# Side chains at the interface of an ester cyclase minibinder

The target is an ester cyclase from Chloroflexota: MSAENKAIVQRLVETVQNGHYLDRLEEFFDSHFINHLEPSDLSSDINAVDRARIVFKQLFTAFPDLHVTIQQQVAEGDKVVTHKTFHGTHQGEFMGIAPTGRPIEFTVIDILRLDQGKIVEHWAVQDRLALMQQLGLLPTPDRP

The starting minibinder is: SNYTNRELFKEGKKLLRRAQAGEKLSEEELALLIENTARFFFFIGPYQQFVDGAFKVLAKIFN

The two are predicted to dock like this:
């Protein structure tokens, strides 16, 4: 169960996040999965998988070379925790910002809950501050 | 720090509108705008419009 769930999440990363096959999201996600990154008061006519597809499409547009490296992964029960690094080059429009050509690298840790081989819940923390700094939207604090 | 996401979003929108109107935000207000922007990006709908606008303001301030 835990080893199977880890393998499923590894295939998600390889197929969707690294292969950019957004038409294959339904192989991994339940259509009504709960994404706790989304505000609890979100109202949307778009189902959860299609919302995730829109977000990844925005990322792949902005970073056509987006690549995810799994640093560590642990599983227990029905949950898989994945520590990963996103890499890319800002070569397309991102959230209204024209491409800067700058490299990006930021950490994500997520928790996925699986039920009968499908993802039904998602939690995450993302180093969004690092991403904003790398894109020139915030000062970099590396000069003490 | 005790704000719900909805309260944070409301306050962030107020700050964004003031900055877009040319007002110079205080350091505390700018920190709150940055916190809101970091919290709400990657979401679709009204949150994405806020983040797009905030990114442009922040790029102007820090680029």
């Amino acid at each position: 169960m835990s080893a199977e769930n880890k393998a499923i999440v590894q295939r998600l990363v390889e197929t969707v996040q690294n292969g950019h096959y957004l038409d294959r999201l339904e192989e991994f996600f339940d259509s009504h999965f709960i994404n706790h990154l989304e505000p609890s008061d979100l109202s949307s006519d778009i189902n959860a998988v299609d919302r995730a597809r829109i977000v990844f499409k925005q990322l792949f547009t902005a970073f056509p070379d987006l690549h995810v490296t799994i640093q560590q992964q642990v599983a227990e029960g029905d949950k898989v925790v994945t520590h990963k690094t996103f890499h890319g080059t800002h070569q397309g429009e991102f959230m209204g910002i024209a491409p800067t050509g700058r490299p990006i690298e930021f950490t994500v840790i997520d928790i996925l809950r699986l039920d009968q081989g499908k993802i039904v819940e998602h939690w995450a923390v993302q180093d969004r501050l690092a991403l904003m700094q790398q894109l020139g939207l915030l000062p970099t604090p590396d000069r003490p | 720090s005790n704000y719900t996401n909805r309260e944070l979003f409301k306050e962030g929108k107020k700050l964004l509108r003031r900055a877009q109107a040319g007002e110079k935000l205080s350091e505390e207000e700018l920190a709150l705008l940055i916190e809101n922007t970091a919290r709400f990006f990657f979401f679709i709908g009204p949150y994405q419009q806020f983040v797009d606008g905030a990114f442009k303001v922040l790029a102007k301030i820090f680029n």

All structures and binding effects described here are computed, and none is measured.

## Helix 3 and the residues leading into it

The first mutant carries Ala59→Lys in binder helix 3, where alanine grazes target Ile97, Gly136 and Leu137. Applied to the starting design, our parent, the substitution is predicted to be binding-neutral, so it is set aside. The mutant has no reliable pose to show where the lysine goes.

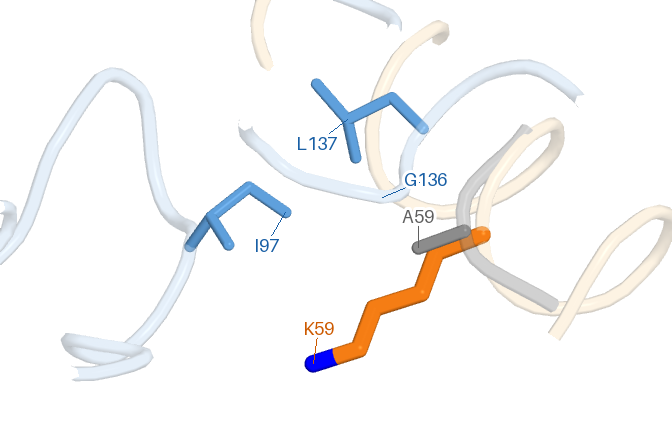
Ala59→Lys near target Ile97, Gly136 and Leu137, with the old side chain gray, the new one orange and target residues blue. In every panel, a dashed line is a polar contact in that particular model; the description keeps to bonds found in a majority of the models.

Phe43→Ala removes a ring in the binder's loop that rests on target Leu37, Glu38 and Pro39. The mutant is predicted to bind about as tightly as the parent, which stays. Alanine keeps only the Pro39 contact, suggesting that the ring's wider reach adds little.

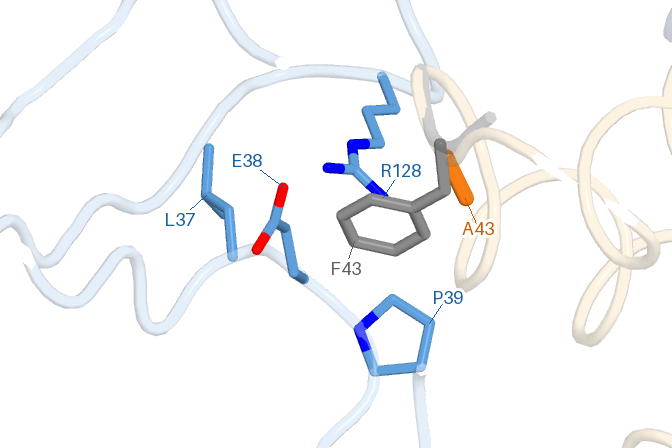
Phe43→Ala beside target Leu37, Glu38, Pro39 and Arg128.

Leu58→Glu comes with Asn63→Ser at the binder's C-terminus. The leucine brushes target Met132 and Leu137, and the asparagine brushes target Arg102 and Gly136. The prediction flags an affinity loss, and both are dropped. No dependable pose emerges; a charge beside nonpolar residues may be costly, but neither substitution is tested alone.

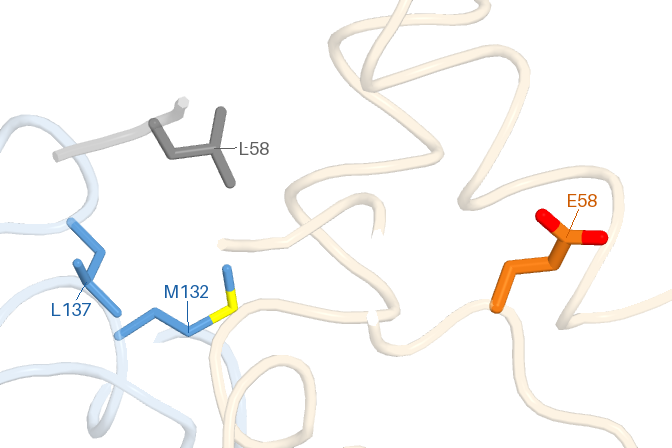
Leu58→Glu near target Met132 and Leu137, with the mutant laid onto the parent's pose.

Tyr47→Ala and Gln48→Ser shorten neighbors in helix 3. The tyrosine lies against target Pro39 and hydrogen-bonds to Asp41; the glutamine lies against target Met95 and hydrogen-bonds to Gln58. With both in place, predicted binding is weaker, and the parent stays. The pose is uncertain, but smaller side chains plausibly give up both packing and hydrogen bonds.

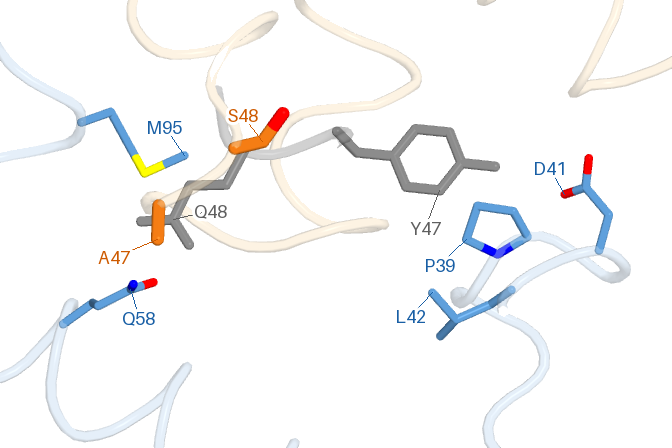
Tyr47→Ala and Gln48→Ser, overlaid on the parent's pose, with target Pro39, Asp41, Leu42, Gln58 and Met95.

Ala38→Gly and Arg39→Glu alter helix 2, where both original residues hydrogen-bond through their backbones to target Arg128. Applied to the parent, the pair disfavors predicted binding and is rejected. The mutant cannot be placed with confidence. Glycine may loosen the helix that presents those backbone groups, though the charge reversal could also matter.

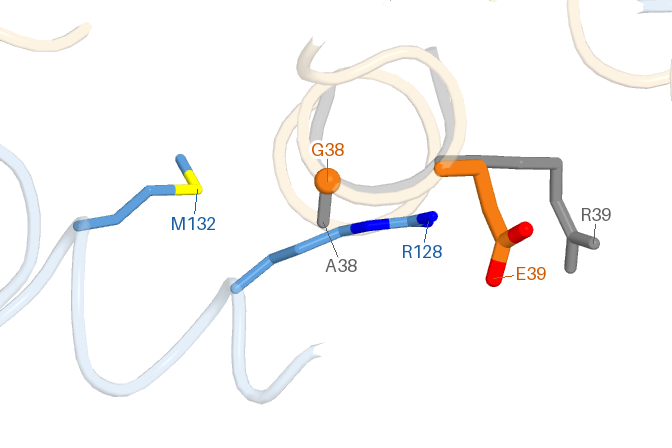
Ala38→Gly and Arg39→Glu beside target Arg128 and Met132.

Asp52→Lys reverses a charge in helix 3, where aspartate sits against target Met95. The mutant is predicted to be a far tighter binder and becomes the parent. Lysine sits against the same methionine, so the contacts do not explain the gain. A more favorable electrostatic environment is one possibility.

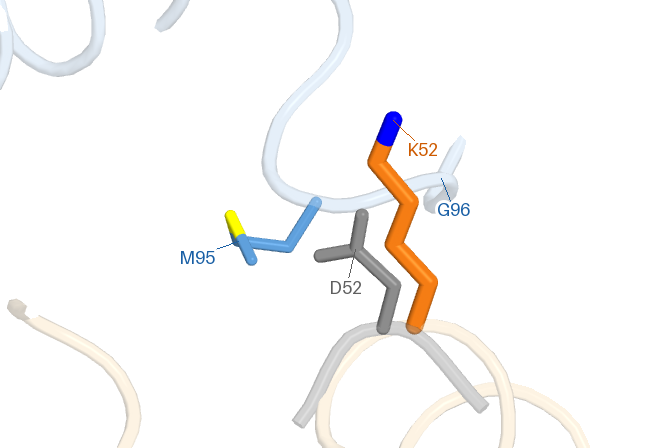
Asp52→Lys beside target Met95 and Gly96.

Phe55→Arg replaces a helix 3 ring nestled among target Phe94, Met95, Ile97, Met132 and Leu137. With arginine in place, modelled binding is far worse, and the parent stays. Of those partners arginine keeps only Leu137, adding a hydrogen bond to its backbone. The binder shifts, and its Ala38 loses the hydrogen bond to target Arg128. This hydrophobic patch probably cannot compensate a charged group for leaving water.

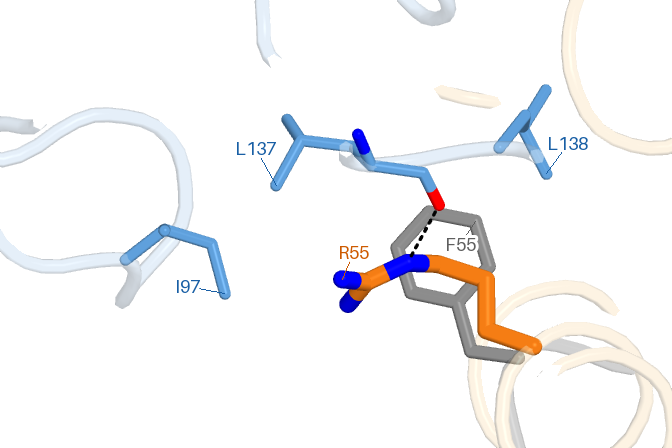
Phe55→Arg with target Ile97, Leu137 and Leu138, the parent laid onto the mutant's pose.

## Contacts along the three helices

Ile34→Gln and Phe40→Asn make helix 2 more polar. The isoleucine leans on target Leu138, while the phenylalanine skims target Pro39 and Arg128. The calculation flags a large affinity loss, and neither is kept. Gln34 still reaches target Leu138, but binder Phe41 loses target Met132 and binder Phe42 loses target Gln126. One or both original residues may help support the binding loop.

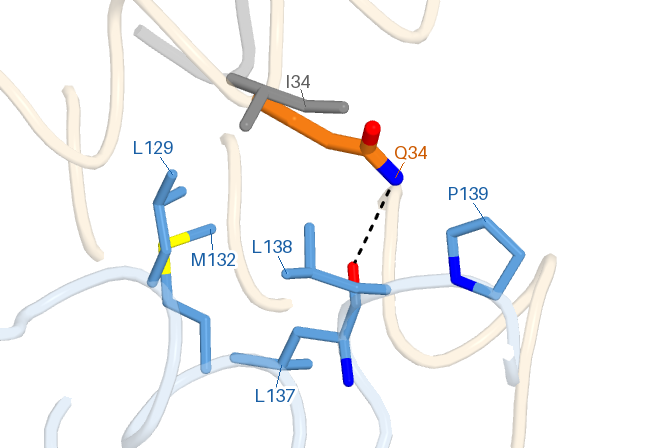
Ile34→Gln among target Leu129, Met132, Leu137, Leu138 and Pro139.

Lys52→Leu removes the charge from the binder residue lying against target Met95. Applied to the parent, it is predicted to disfavor binding, so lysine stays. Leucine also touches Met95. Since aspartate, leucine and lysine all make that contact, lysine's advantage probably involves its positive charge, although no salt bridge appears.

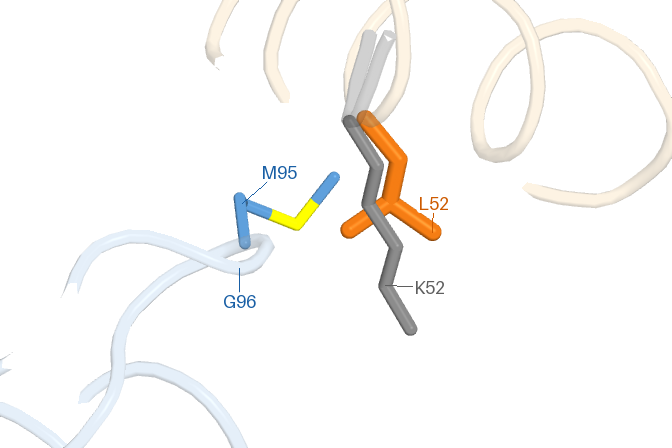
Lys52→Leu beside target Met95 and Gly96.

Phe62→Ile changes the end of helix 3, where the ring covers target Leu137, Leu138 and Pro139. The mutant is expected to bind about as tightly as the parent and is not adopted. Isoleucine meets the same residues, so nonpolar bulk seems sufficient here without aromaticity.

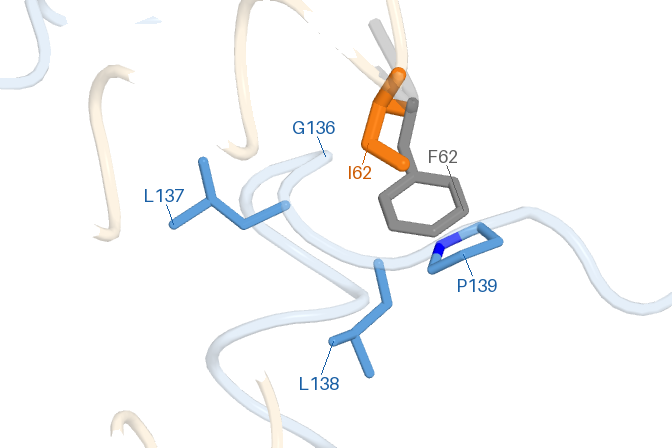
Phe62→Ile against target Gly136, Leu137, Leu138 and Pro139.

Asn5→Asp in helix 1 is paired with Ala59→Lys. The asparagine lightly touches target Pro39, Ser40 and Asp41, as the alanine does target Ile97, Gly136 and Leu137. The prediction flags an affinity gain, and both enter the parent. Asp5 meets target Pro39 and hydrogen-bonds to the backbone and side chain of Ser40, while Lys59 makes only glancing contact. Carboxylates are good hydrogen-bond acceptors, and Ala59→Lys was neutral in an earlier parent, so Asp5 is the likelier contributor, though it is not tested alone.

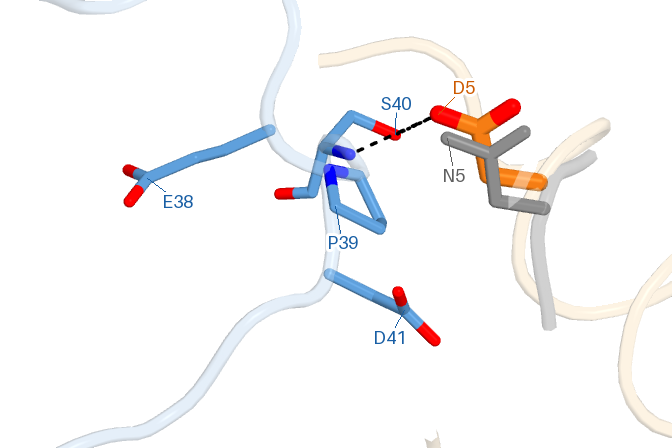
Asn5→Asp beside target Glu38, Pro39, Ser40 and Asp41.

Ile34→Phe and Thr37→Phe put rings on helix 2, where the original residues contact target Leu138 and Met132, respectively. With both in place, the target is predicted to be engaged far worse, and the parent stays. No trustworthy pose results. The rings may be too bulky for the space between helix and target.

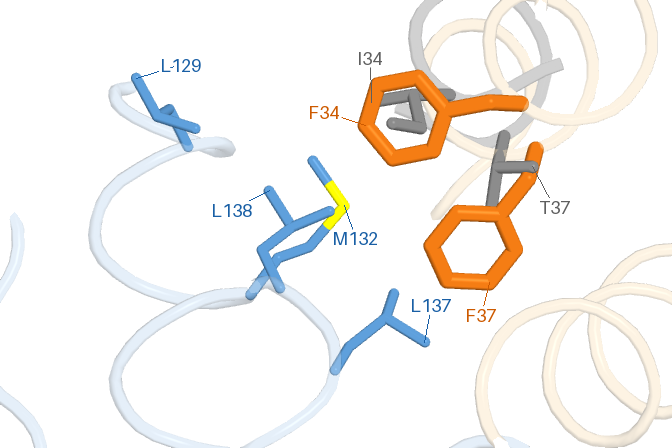
Ile34→Phe and Thr37→Phe near target Leu129, Met132, Leu137 and Leu138.

## The central loop, its flanking helices and the chain ends

Phe41→Tyr adds a hydroxyl to a loop ring that touches target Phe94, Arg128, Leu131 and Met132. Applied to the parent, it disfavors computed binding and is dropped. Tyrosine keeps those contacts and hydrogen-bonds to the target's Arg128 backbone, but binder Tyr47 loses its hydrogen bond to target Asp41 and its packing with Leu42. The new bond may not repay those losses and the cost of desolvating a hydroxyl.

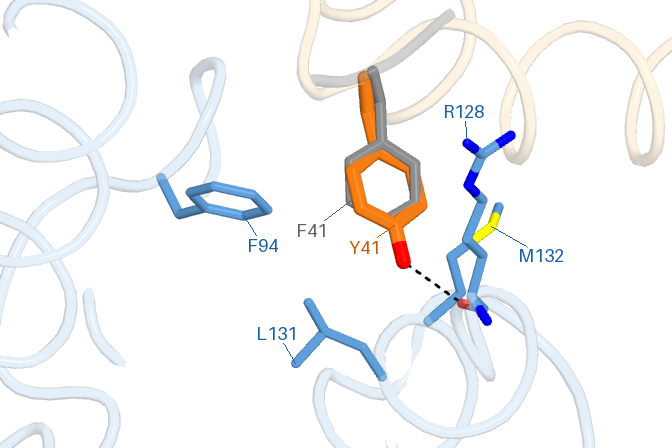
Phe41→Tyr among target Phe94, Arg128, Leu131 and Met132.

Phe41→Ile replaces that same ring with a smaller, branched side chain. The result is a tighter predicted binder and the new parent. Isoleucine touches only target Phe94 and Met132, and binder Arg39 no longer lies close to target Arg128. An easier fit or reduced charge repulsion may outweigh the packing lost here and at binder Phe40 and Ile44.

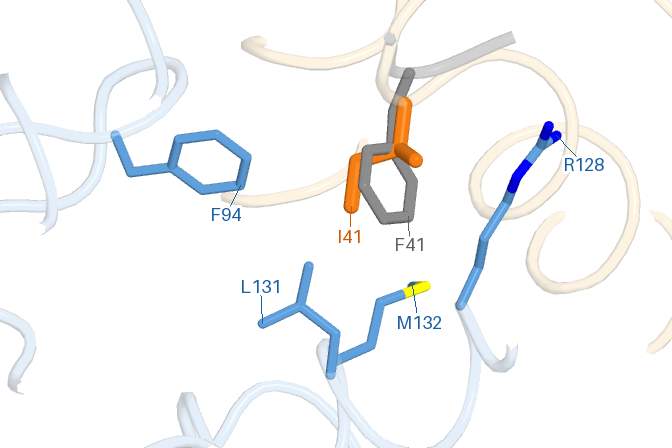
Phe41→Ile among target Phe94, Arg128, Leu131 and Met132.

Asn63→Phe changes the binder's terminal residue, which in this parent hydrogen-bonds to the backbone of target Gly136. The calculation signals little change in affinity, so asparagine stays. Phenylalanine lies across target Gly136, Leu137 and Leu138, apparently trading a hydrogen bond for packing of similar worth.

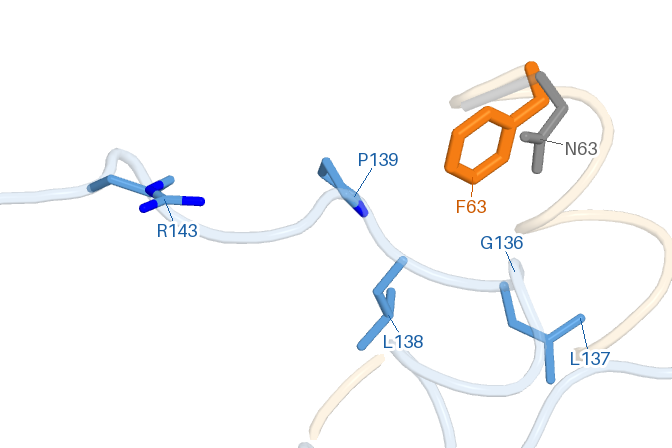
Asn63→Phe near target Gly136, Leu137, Leu138, Pro139 and Arg143.

Asn2→Gln and Val51→Ile each add a carbon. Near the binder's N-terminus, the asparagine touches target Ser40 and makes a backbone hydrogen bond to it; in helix 3, the valine contacts target Met95. With both in place, predicted binding about matches the parent's, and neither is kept. Gln2 has no lasting contact, Ile51 retains target Met95, and binder Ile44 regains target Ile54. These effects may be small or may cancel.

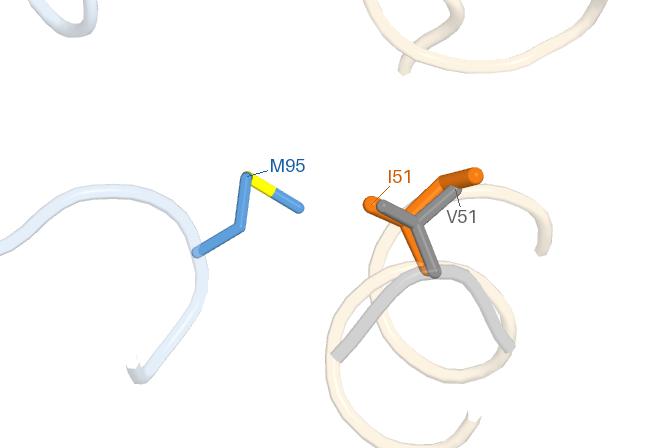
Val51→Ile beside target Met95.

Phe42→Ser in the loop comes with Leu58→Ile in helix 3. The ring fits against target Val55, Leu59, Phe94 and Gln126, whereas the leucine only grazes target Met132, Leu137 and Leu138. Applied to the parent, the pair strongly disfavors predicted binding and is rejected. Ser42 scarcely reaches target Val55 and Arg128, while Ile58 rests on target Leu138. Vacating the ring's largely hydrophobic site is the likelier cause, though the substitutions are not separated.

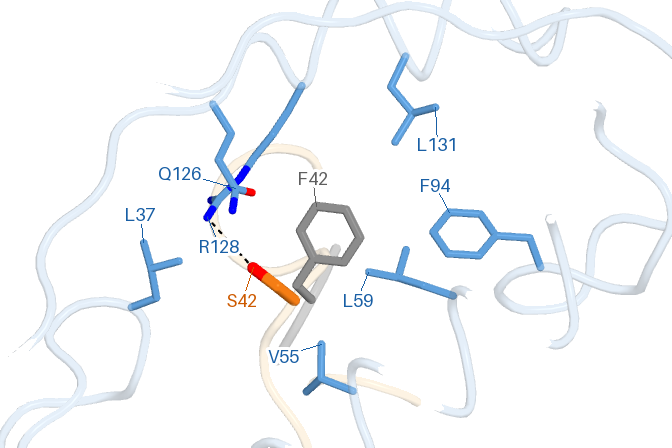
Phe42→Ser with target residues including Val55, Leu59, Phe94, Gln126 and Arg128.

Ile34→Asn changes the helix 2 residue that leans on target Leu138. The mutant is predicted to be a far looser binder, and isoleucine stays. Asparagine still touches Leu138, so contacts alone do not explain the loss. A polar amide probably suits leucine poorly, and asparagine is also a weak helix former.

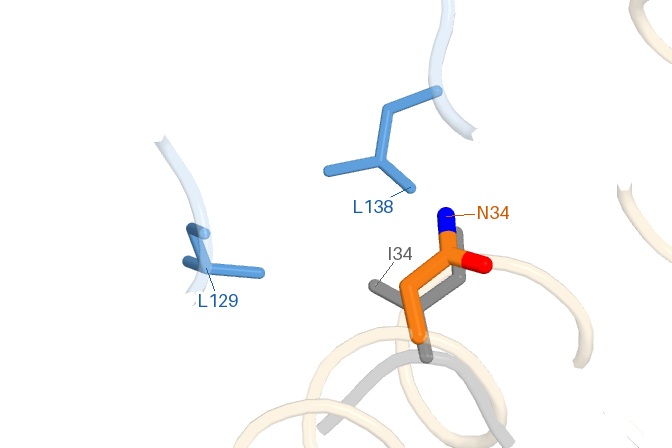
Ile34→Asn beside target Leu129 and Leu138.

Asn36→Ala alters a helix 2 residue with no persistent target contact, and Phe43→Val trims the loop ring now resting on target Leu37 and Pro39. With both in place, the target is predicted to be engaged better, and both are kept. Ala36 still has no steady partner, and Val43 retains target Pro39. Binder Phe40 regains that proline, and binder Arg39 hydrogen-bonds to the backbone of target Leu37, though it again approaches Arg128. Alanine may stabilize the helix, or valine may let the loop settle; the pair cannot tell us which.

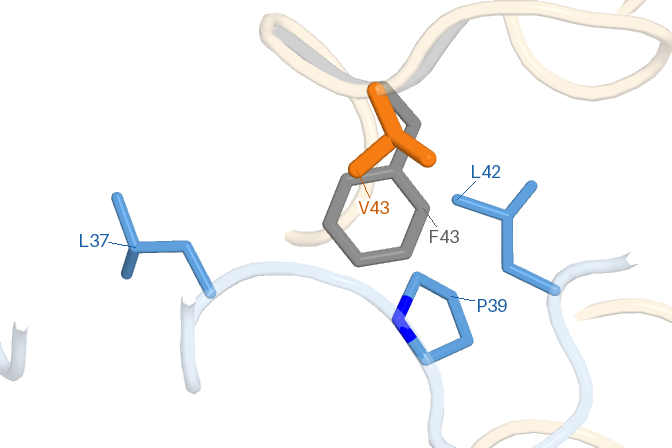
Phe43→Val beside target Leu37, Pro39 and Leu42.

## The whole interface

The best design carries Asn5→Asp, Asn36→Ala, Phe41→Ile, Phe43→Val, Asp52→Lys and Ala59→Lys, and is predicted to bind far better than the start.

Its sequence is: SNYTDRELFKEGKKLLRRAQAGEKLSEEELALLIEATARFIFVIGPYQQFVKGAFKVLKKIFN

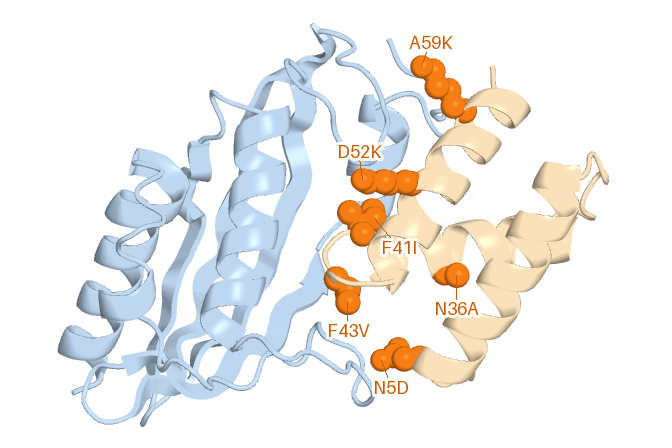
The final complex, with the target pale blue, the binder pale orange and side chains that differ from the start as orange spheres.

The predictions favor a binder with a hydrophobic center: Phe55 on the target patch around Phe94, Met95 and Met132, Ile34 against target Leu138 and, judging from a paired substitution, Phe42 against target Val55 and Leu59. Fit appears to matter more than size. Binder position 41 prefers isoleucine to phenylalanine, and phenylalanine to tyrosine, while position 43 accepts a small nonpolar residue and position 62 accepts isoleucine.

Around that center, the predictions favor lysine at binder position 52. Paired substitutions also support Asp5 beside target Ser40, Ala36 together with Val43, and retention of the binder's hydrogen-bonding Ala38, Arg39, Tyr47 and Gln48. They argue against polar or charged replacements at binder positions 34, 42 and 55, and against placing aromatic rings at both 34 and 37.